# Designing a minibinder for a family 2 glycosyltransferase

The target, from a Corallococcus carmarthensis glycosyltransferase family 2 protein: MSNPTPKRPRVSVVIPAFNVERYLGAALASALGQTVEDVEVVVVDDGSTDGTVAVARGQGDARVRVFENERNQGPARTRNVAIEQARGEWIAILDADDWWKQDRLERLLGNRPANDVP

The starting binder, 93 residues long: MSKREEFLALVEEVKRAGLNSPEQIREVIRFYREHIREVAGLASELRKAIPYAAVDGKLPPEDVEALRDELNEVEILAEKLLGPPEDFYRLRR

A model of the two together, with the target as the first chain:
Amino acid sequence: MSNPTPKRPRVSVVIPAFNVERYLGAALASALGQTVEDVEVVVVDDGSTDGTVAVARGQGDARVRVFENERNQGPARTRNVAIEQARGEWIAILDADDWWKQDRLERLLGNRPANDVP
Amino acid sequence: MSKREEFLALVEEVKRAGLNSPEQIREVIRFYREHIREVAGLASELRKAIPYAAVDGKLPPEDVEALRDELNEVEILAEKLLGPPEDFYRLRR
């Protein structure tokens, strides 16, 4: 049985996460609330010991995909795992303890001229 | 070091370098563009640190947002001058 042809998101928001249960909710909300709606959010948990995974999996938004490393491997490797899972045309990396203004992705896509689609 | 002292040091380095060809000038320009990128990176690091400093309620939420906005303006200016940050790029298939 094959999956339906996946719709390619415009942007994959990549969030490497480790012990960020206090912050991840805001990060996810800011990524999901972007004025650019055609996004996926790829969270890779790096072996957290707090409620980080529960926060990530509890979003209730189908655009969120959550992966877990078997053990802590460090932020660089975790980011790279998320990039490997990403399906979007563009990659945007969001630290799990940060959040974006709602027009960030629109601005970044527009700083490359709006009609400059590679 | 004060911002004025940093500026004067950069000016003095340009004067002393003996820039006699376009290639040498382009290398100095590349150095300054990388410096701008570094400053924007430091602004980003400080912007991300503000919520940690405010966790115990020591900063009102409106000040947290205002300070983050001021730092984000530095990042936006760098984006306009140098292009998108390195953590935003097209994924090759």

The site has two main parts. The binder's third and fourth helices face the target's loop from Asp95 to Lys101, its Tyr23, and a helix carrying Arg104 and Arg107. The binder's tail, residues 87 to 91, pairs with the target from Glu89 to Ile93, lying alongside a strand.

All structures and effects on binding here are computed predictions, not measurements. Each mutant is compared with the working design, the best so far, which is initially the starting binder.

## The strand and the charged helical face

Tyr89 to Trp is predicted to leave binding about where it is. This binder strand residue keeps its backbone hydrogen bond and side-chain contact with target Ile91, and the larger ring also reaches target Ile83, Ile93 and Pro118. Binder Arg90 loses Pro118, however, and the extra coverage brings no evident benefit. Tyr89 stays.

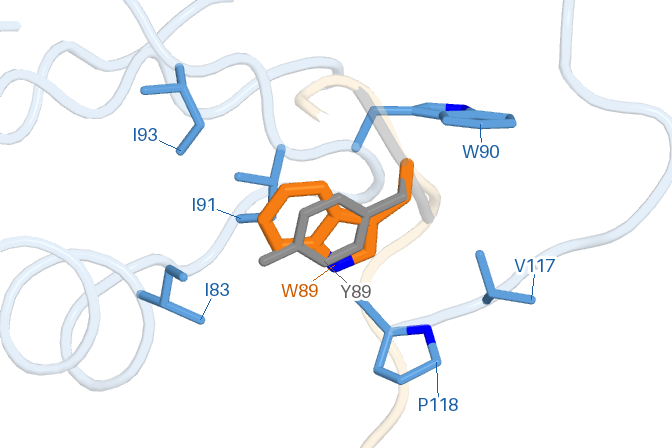
Tyr89 to Trp near target Ile83, Ile91, Ile93 and Pro118, with the old side chain gray, the new one orange and target residues blue. The close-ups each come from a single predicted structure, whose polar contacts are dashed; the description keeps to bonds found in a majority of the models.

Bearing Lys48 to Ser, Glu65 to Arg and Glu79 to Gln, the binder is predicted to bind far less strongly and cannot be placed reliably. In the working design, helical Lys48 forms a salt bridge with target Asp95, and Glu79 with target Arg104 and Arg107, while Glu65 only grazes target Trp99. Neutralizing both bridging residues is a plausible cause, though no single mutation can be blamed. All three are dropped.

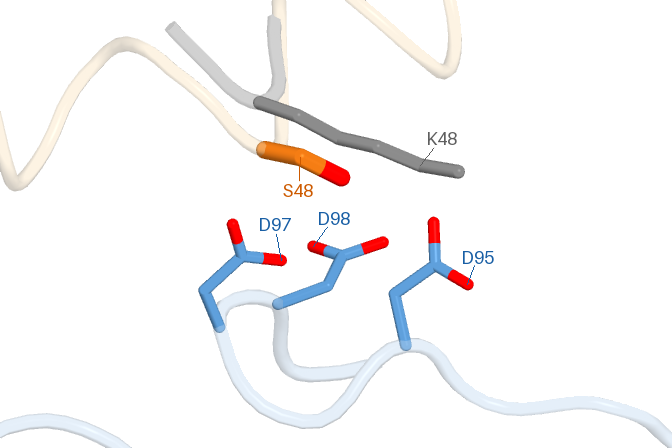
Lys48 to Ser near target Asp95, Asp97 and Asp98, with the mutant laid onto the earlier design's pose.

Introduce Asp87 to Trp and the prediction is no real shift in binding. Just ahead of the binder's strand, this residue keeps its backbone bond to target Ile93 and adds contacts with target Ala92, Trp100, Arg104 and Leu108. Binder Glu79 loses its bridge to target Arg107, so gains and losses may cancel. Asp87 stays.

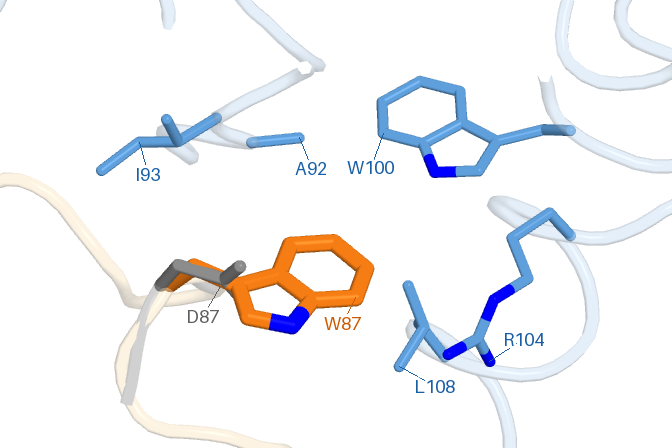
Asp87 to Trp among target Ala92, Ile93, Trp100, Arg104 and Leu108.

## The third helix

For Lys48 to Tyr, Val55 to Gln and Arg93 to Asp together, predicted binding is sharply down, with no dependable model of the complex. Tyrosine cannot supply the charge that Lys48 offers target Asp95. Val55 had rested against target Arg22 and Tyr23, and the terminal Arg93 had hardly reached target Arg8. The set is discarded.

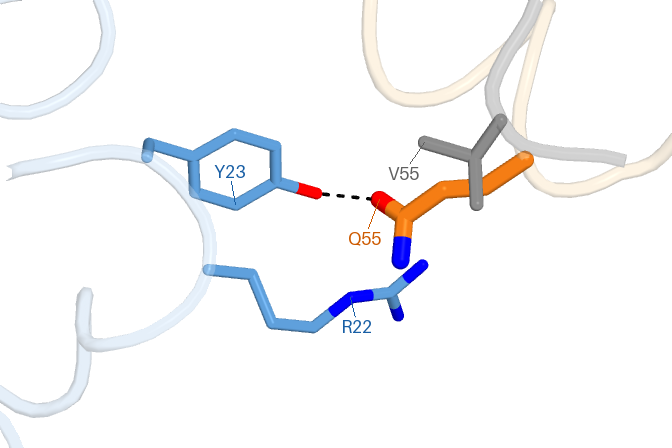
Val55 to Gln beside target Arg22 and Tyr23.

With Val55 to Gln alone, predicted binding is essentially unaffected. The polar glutamine gives up target Tyr23 and only brushes Arg22, while target Asp97 trades its contacts with binder Tyr52 for a salt bridge with binder Lys48. This mutation alone therefore does not explain the preceding result. Val55 is retained.

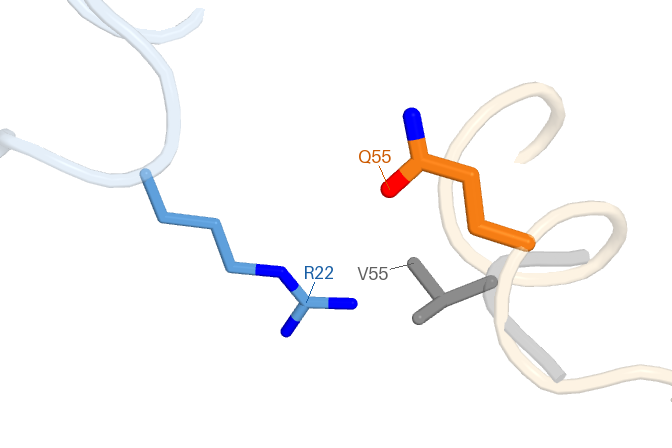
Val55 to Gln near target Arg22, with the old binder laid onto the new pose.

Pro51 to Leu is predicted to give better binding. Proline, within the third helix, touches only target Trp99, whereas leucine also reaches target Tyr23, Ala26, Asp97 and Asp98. It probably fills the space between the aromatic rings better, and it restores a backbone NH to the helix. Although binder Arg68 and Glu79 each lose a salt bridge, this mutant becomes the working design.

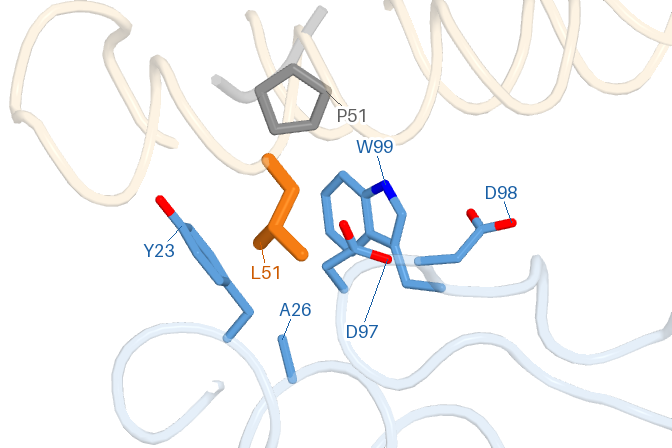
Pro51 to Leu among target Tyr23, Ala26, Asp97, Asp98 and Trp99.

Combining Leu10 to Arg, Leu51 to Pro and Asn72 to His is predicted to impair binding severely, leaving the binder's position uncertain. Asn72 had touched target Lys101 and hydrogen-bonded to Arg107, while Leu10, in the first helix, had no stable target contact. The starting binder is modelled on the target with Pro51 in place, so that reversal is unlikely to be the whole cause; a charge at position 10 might disturb the fold. None is kept.

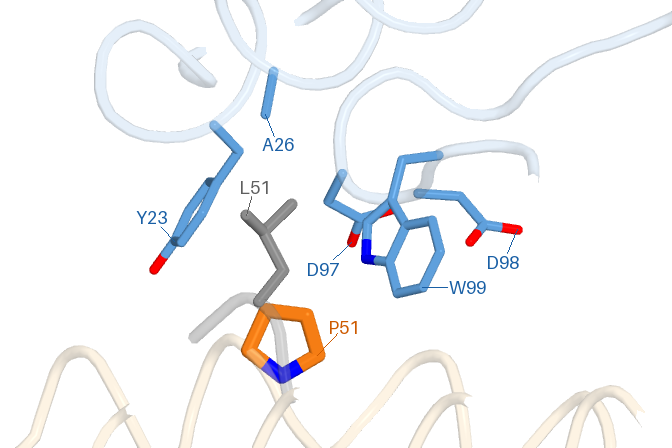
Leu51 to Pro near target Tyr23, Ala26, Asp97, Asp98 and Trp99.

## Side chains along the tail

Bearing Arg90 to Lys, the binder is expected to bind with much the same strength. Either side chain lies against target Trp90 and forms a salt bridge with target Glu89, suggesting that a long, positive residue is sufficient. Arg90 stays.

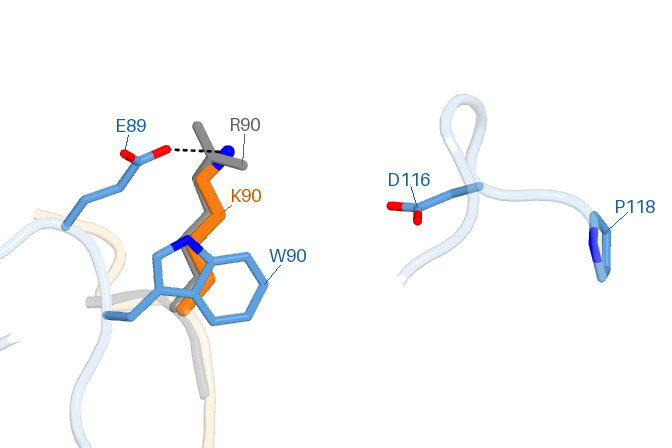
Arg90 to Lys beside target Glu89 and Trp90.

Introduce Tyr52 to His, Tyr89 to Phe and Leu91 to Ile, and modelled binding hardly shifts. In the third helix, histidine reproduces tyrosine's contact with target Tyr23 and hydrogen bond to Asp97. In the tail, Phe89 adds target Ile93, while the binder's new Ile91 loses target Ala86 and Arg8, but both keep their backbone pairing. The working design is unchanged.

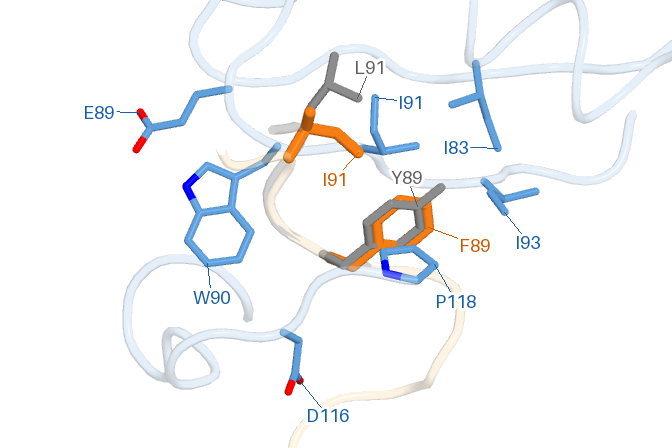
Tyr89 to Phe and Leu91 to Ile near target Ile83, Glu89, Trp90, Ile91 and Ile93.

The computed call for Tyr89 to Phe alone is that binding is flat. The ring still covers target Ile91 and now touches target Ile93 and Val117. The hydroxyl appears dispensable, and all three aromatic residues tried here serve similarly. Tyr89 remains.

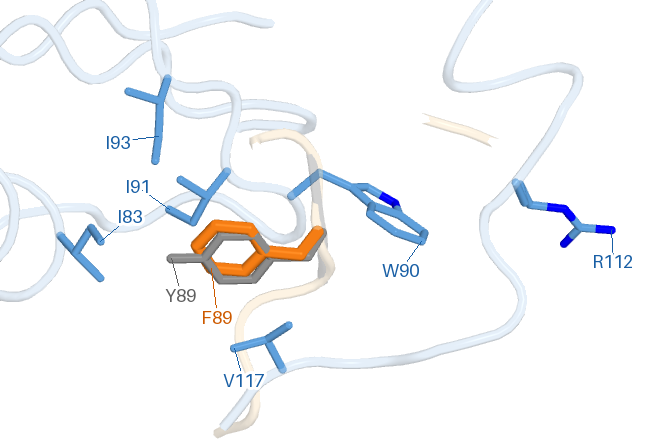
Tyr89 to Phe near target Ile83, Ile91, Ile93 and Val117.

## Around the target's loop from Asp95 to Lys101

For Lys48 to Asn, the prediction is poorer binding. In the working design, lysine bridges target Asp95 and Asp97 and lies against Asp98. The shorter, neutral asparagine manages only a hydrogen bond to the backbone of Asp97. This acidic patch seems to need a positive partner, consistent with both earlier mutants lacking Lys48. The lysine stays.

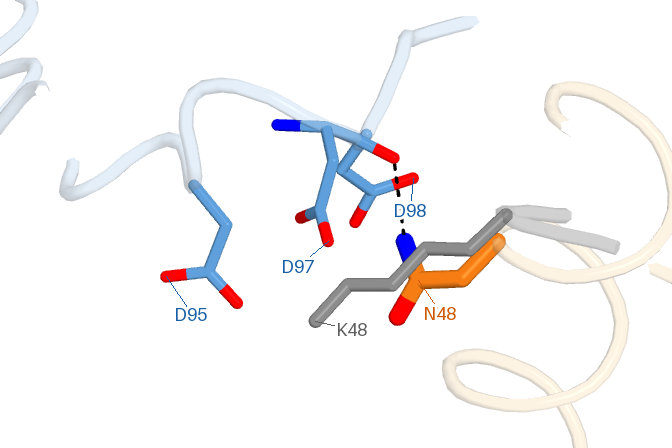
Lys48 to Asn facing target Asp95, Asp97 and Asp98.

Asn72 to Gln is predicted to improve binding. One methylene longer, this fourth-helix residue exchanges its hydrogen bond to target Arg107 for one to the backbone of target Lys101, and newly touches target Trp100 and Arg104. Binder Arg68 also gains a bond to the backbone of target Trp100. The added reach probably seats the helix better against the loop, and Gln72 joins the working design.

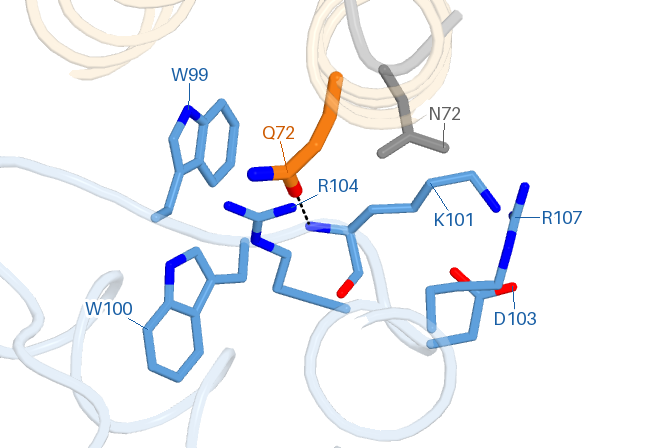
Asn72 to Gln near target Trp100, Lys101, Arg104 and Arg107.

## Position 91, position 51 and the binder's body

Val28 to Ala, Tyr32 to Leu and Leu91 to Phe together are predicted to weaken binding greatly. Phe91 keeps the backbone bonds to target Arg8 and Glu89 and the contact with target Ile91, exchanging target Ala86 for Ile83. That modest change does not explain the result. Positions 28 and 32, in the second helix, have no lasting target contact, so shrinking them may loosen the binder's own packing. All three are dropped.

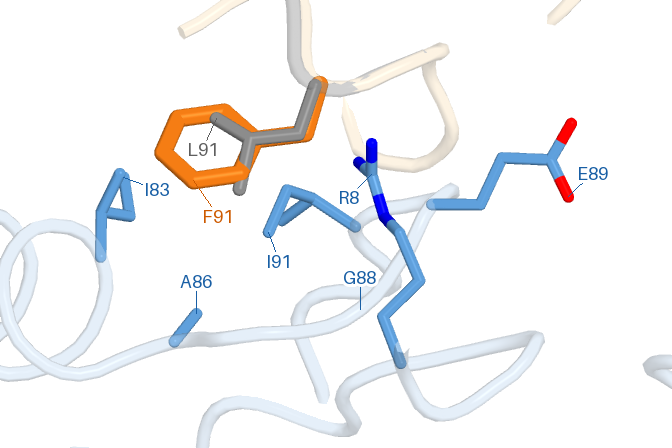
Leu91 to Phe near target Arg8, Ile83, Ala86, Glu89 and Ile91.

Bearing Leu51 to Arg, the binder is predicted to bind far less strongly. Arginine still touches target Tyr23 and Trp99 and bonds to the backbone of Tyr23, but it loses target Ala26, Asp97 and Asp98. It forms no salt bridge despite the nearby aspartates, suggesting that this spot suits a compact nonpolar group better than a charge. Leu51 stays.

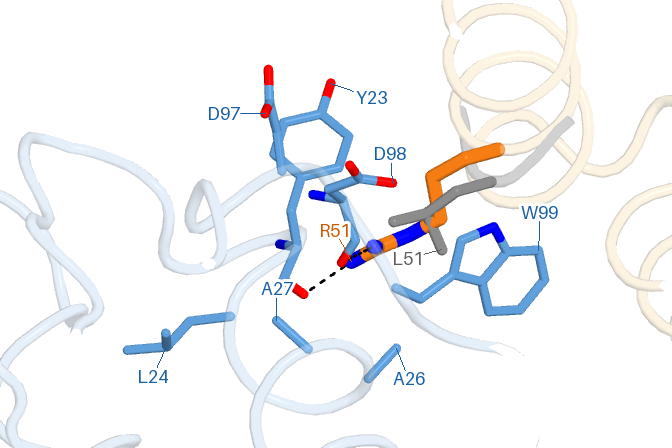
Leu51 to Arg near target Tyr23, Ala26, Asp97, Asp98 and Trp99.

Introduce Leu42 to Glu, Leu46 to Ile and Leu91 to Phe, and the prediction is a large improvement in binding. Phe91 again trades target Ala86 for Ile83, this time losing the bond to target Arg8. Position 42, in a loop, and position 46, in the third helix, make no consistent target contact before or after. Nearby binder Arg47 gains contact with target Asp98 and Trp99, perhaps through a small adjustment of the helix. Phe91 has also appeared in a much poorer mutant, so it cannot take the credit alone. All three mutations enter the working design.

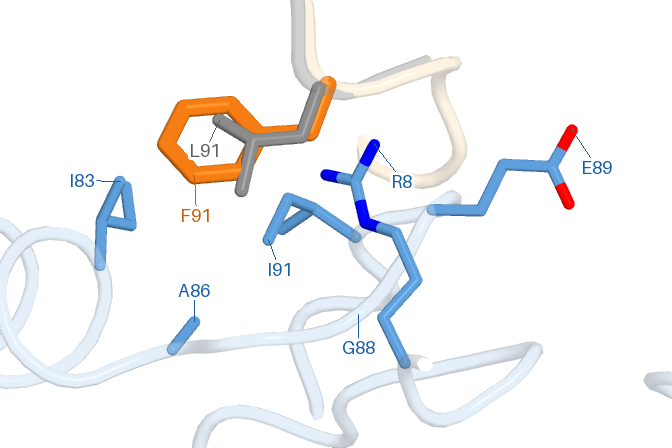
Leu91 to Phe among target Arg8, Ile83, Ala86, Glu89 and Ile91.

For Ile50 to Leu, Leu51 to Phe and Phe91 to Leu, computed binding is down by a wide margin. Position 50 loses its faint touch on target Trp99, and Leu91 returns from target Ile83 to Ala86. Phe51 keeps leucine's partners and adds target Ala26, but binder Arg47 loses contacts with target Asp98 and Trp99. The bulkier ring may crowd this region, although the three effects cannot be separated. None is adopted.

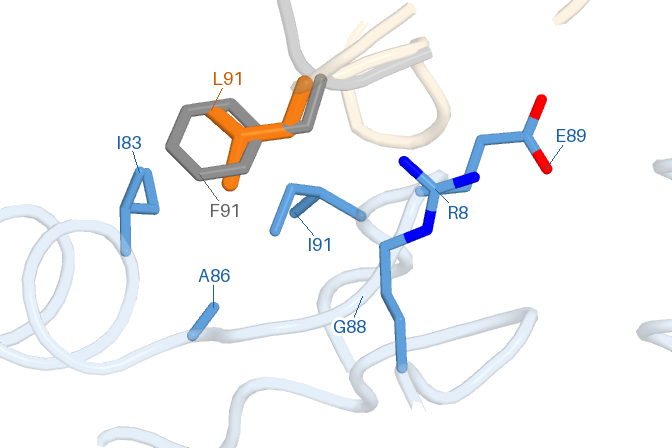
Phe91 to Leu near target Arg8, Ile83, Ala86, Glu89 and Ile91.

## What this target wants from a binder

The best design carries Leu42 to Glu, Leu46 to Ile, Pro51 to Leu, Asn72 to Gln and Leu91 to Phe. It has a confidently modelled interface and is predicted to bind far better than the starting binder.

Its sequence: MSKREEFLALVEEVKRAGLNSPEQIREVIRFYREHIREVAGEASEIRKAILYAAVDGKLPPEDVEALRDELQEVEILAEKLLGPPEDFYRFRR

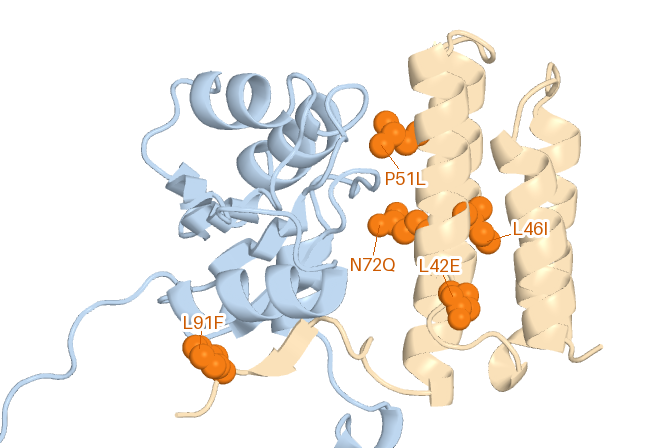
The final complex, with the target pale blue, the binder pale orange and side chains that differ from the start as orange spheres.

On the binder's third helix, the predictions favor positive side chains facing the acidic loop, with Lys48 pairing with target Asp95 and Asp97, and Arg47 with Asp98. They favor leucine at 51, between target Tyr23 and Trp99. On the fourth helix they prefer glutamine to asparagine at 72, beside target Lys101, and the final model pairs binder Asp69, Glu75 and Glu79 with target Lys101, Arg104 and Arg107, respectively.

The tail holds its backbone pairing at 87, 89 and 91. Binder Phe88, never varied, nestles against target Trp90, Ala92, Leu105, Leu108 and Leu109. An aromatic residue suits 89, either arginine or lysine suits 90, and Phe91 is favored only as part of its combination with Glu42 and Ile46.

The predictions argue against removing the charge at 48 or placing arginine at 51, and they offer no reward for tryptophan at 87 or 89. They also suggest caution over shrinking or charging hydrophobic residues in the first two helices, although those mutations were tried only in combinations.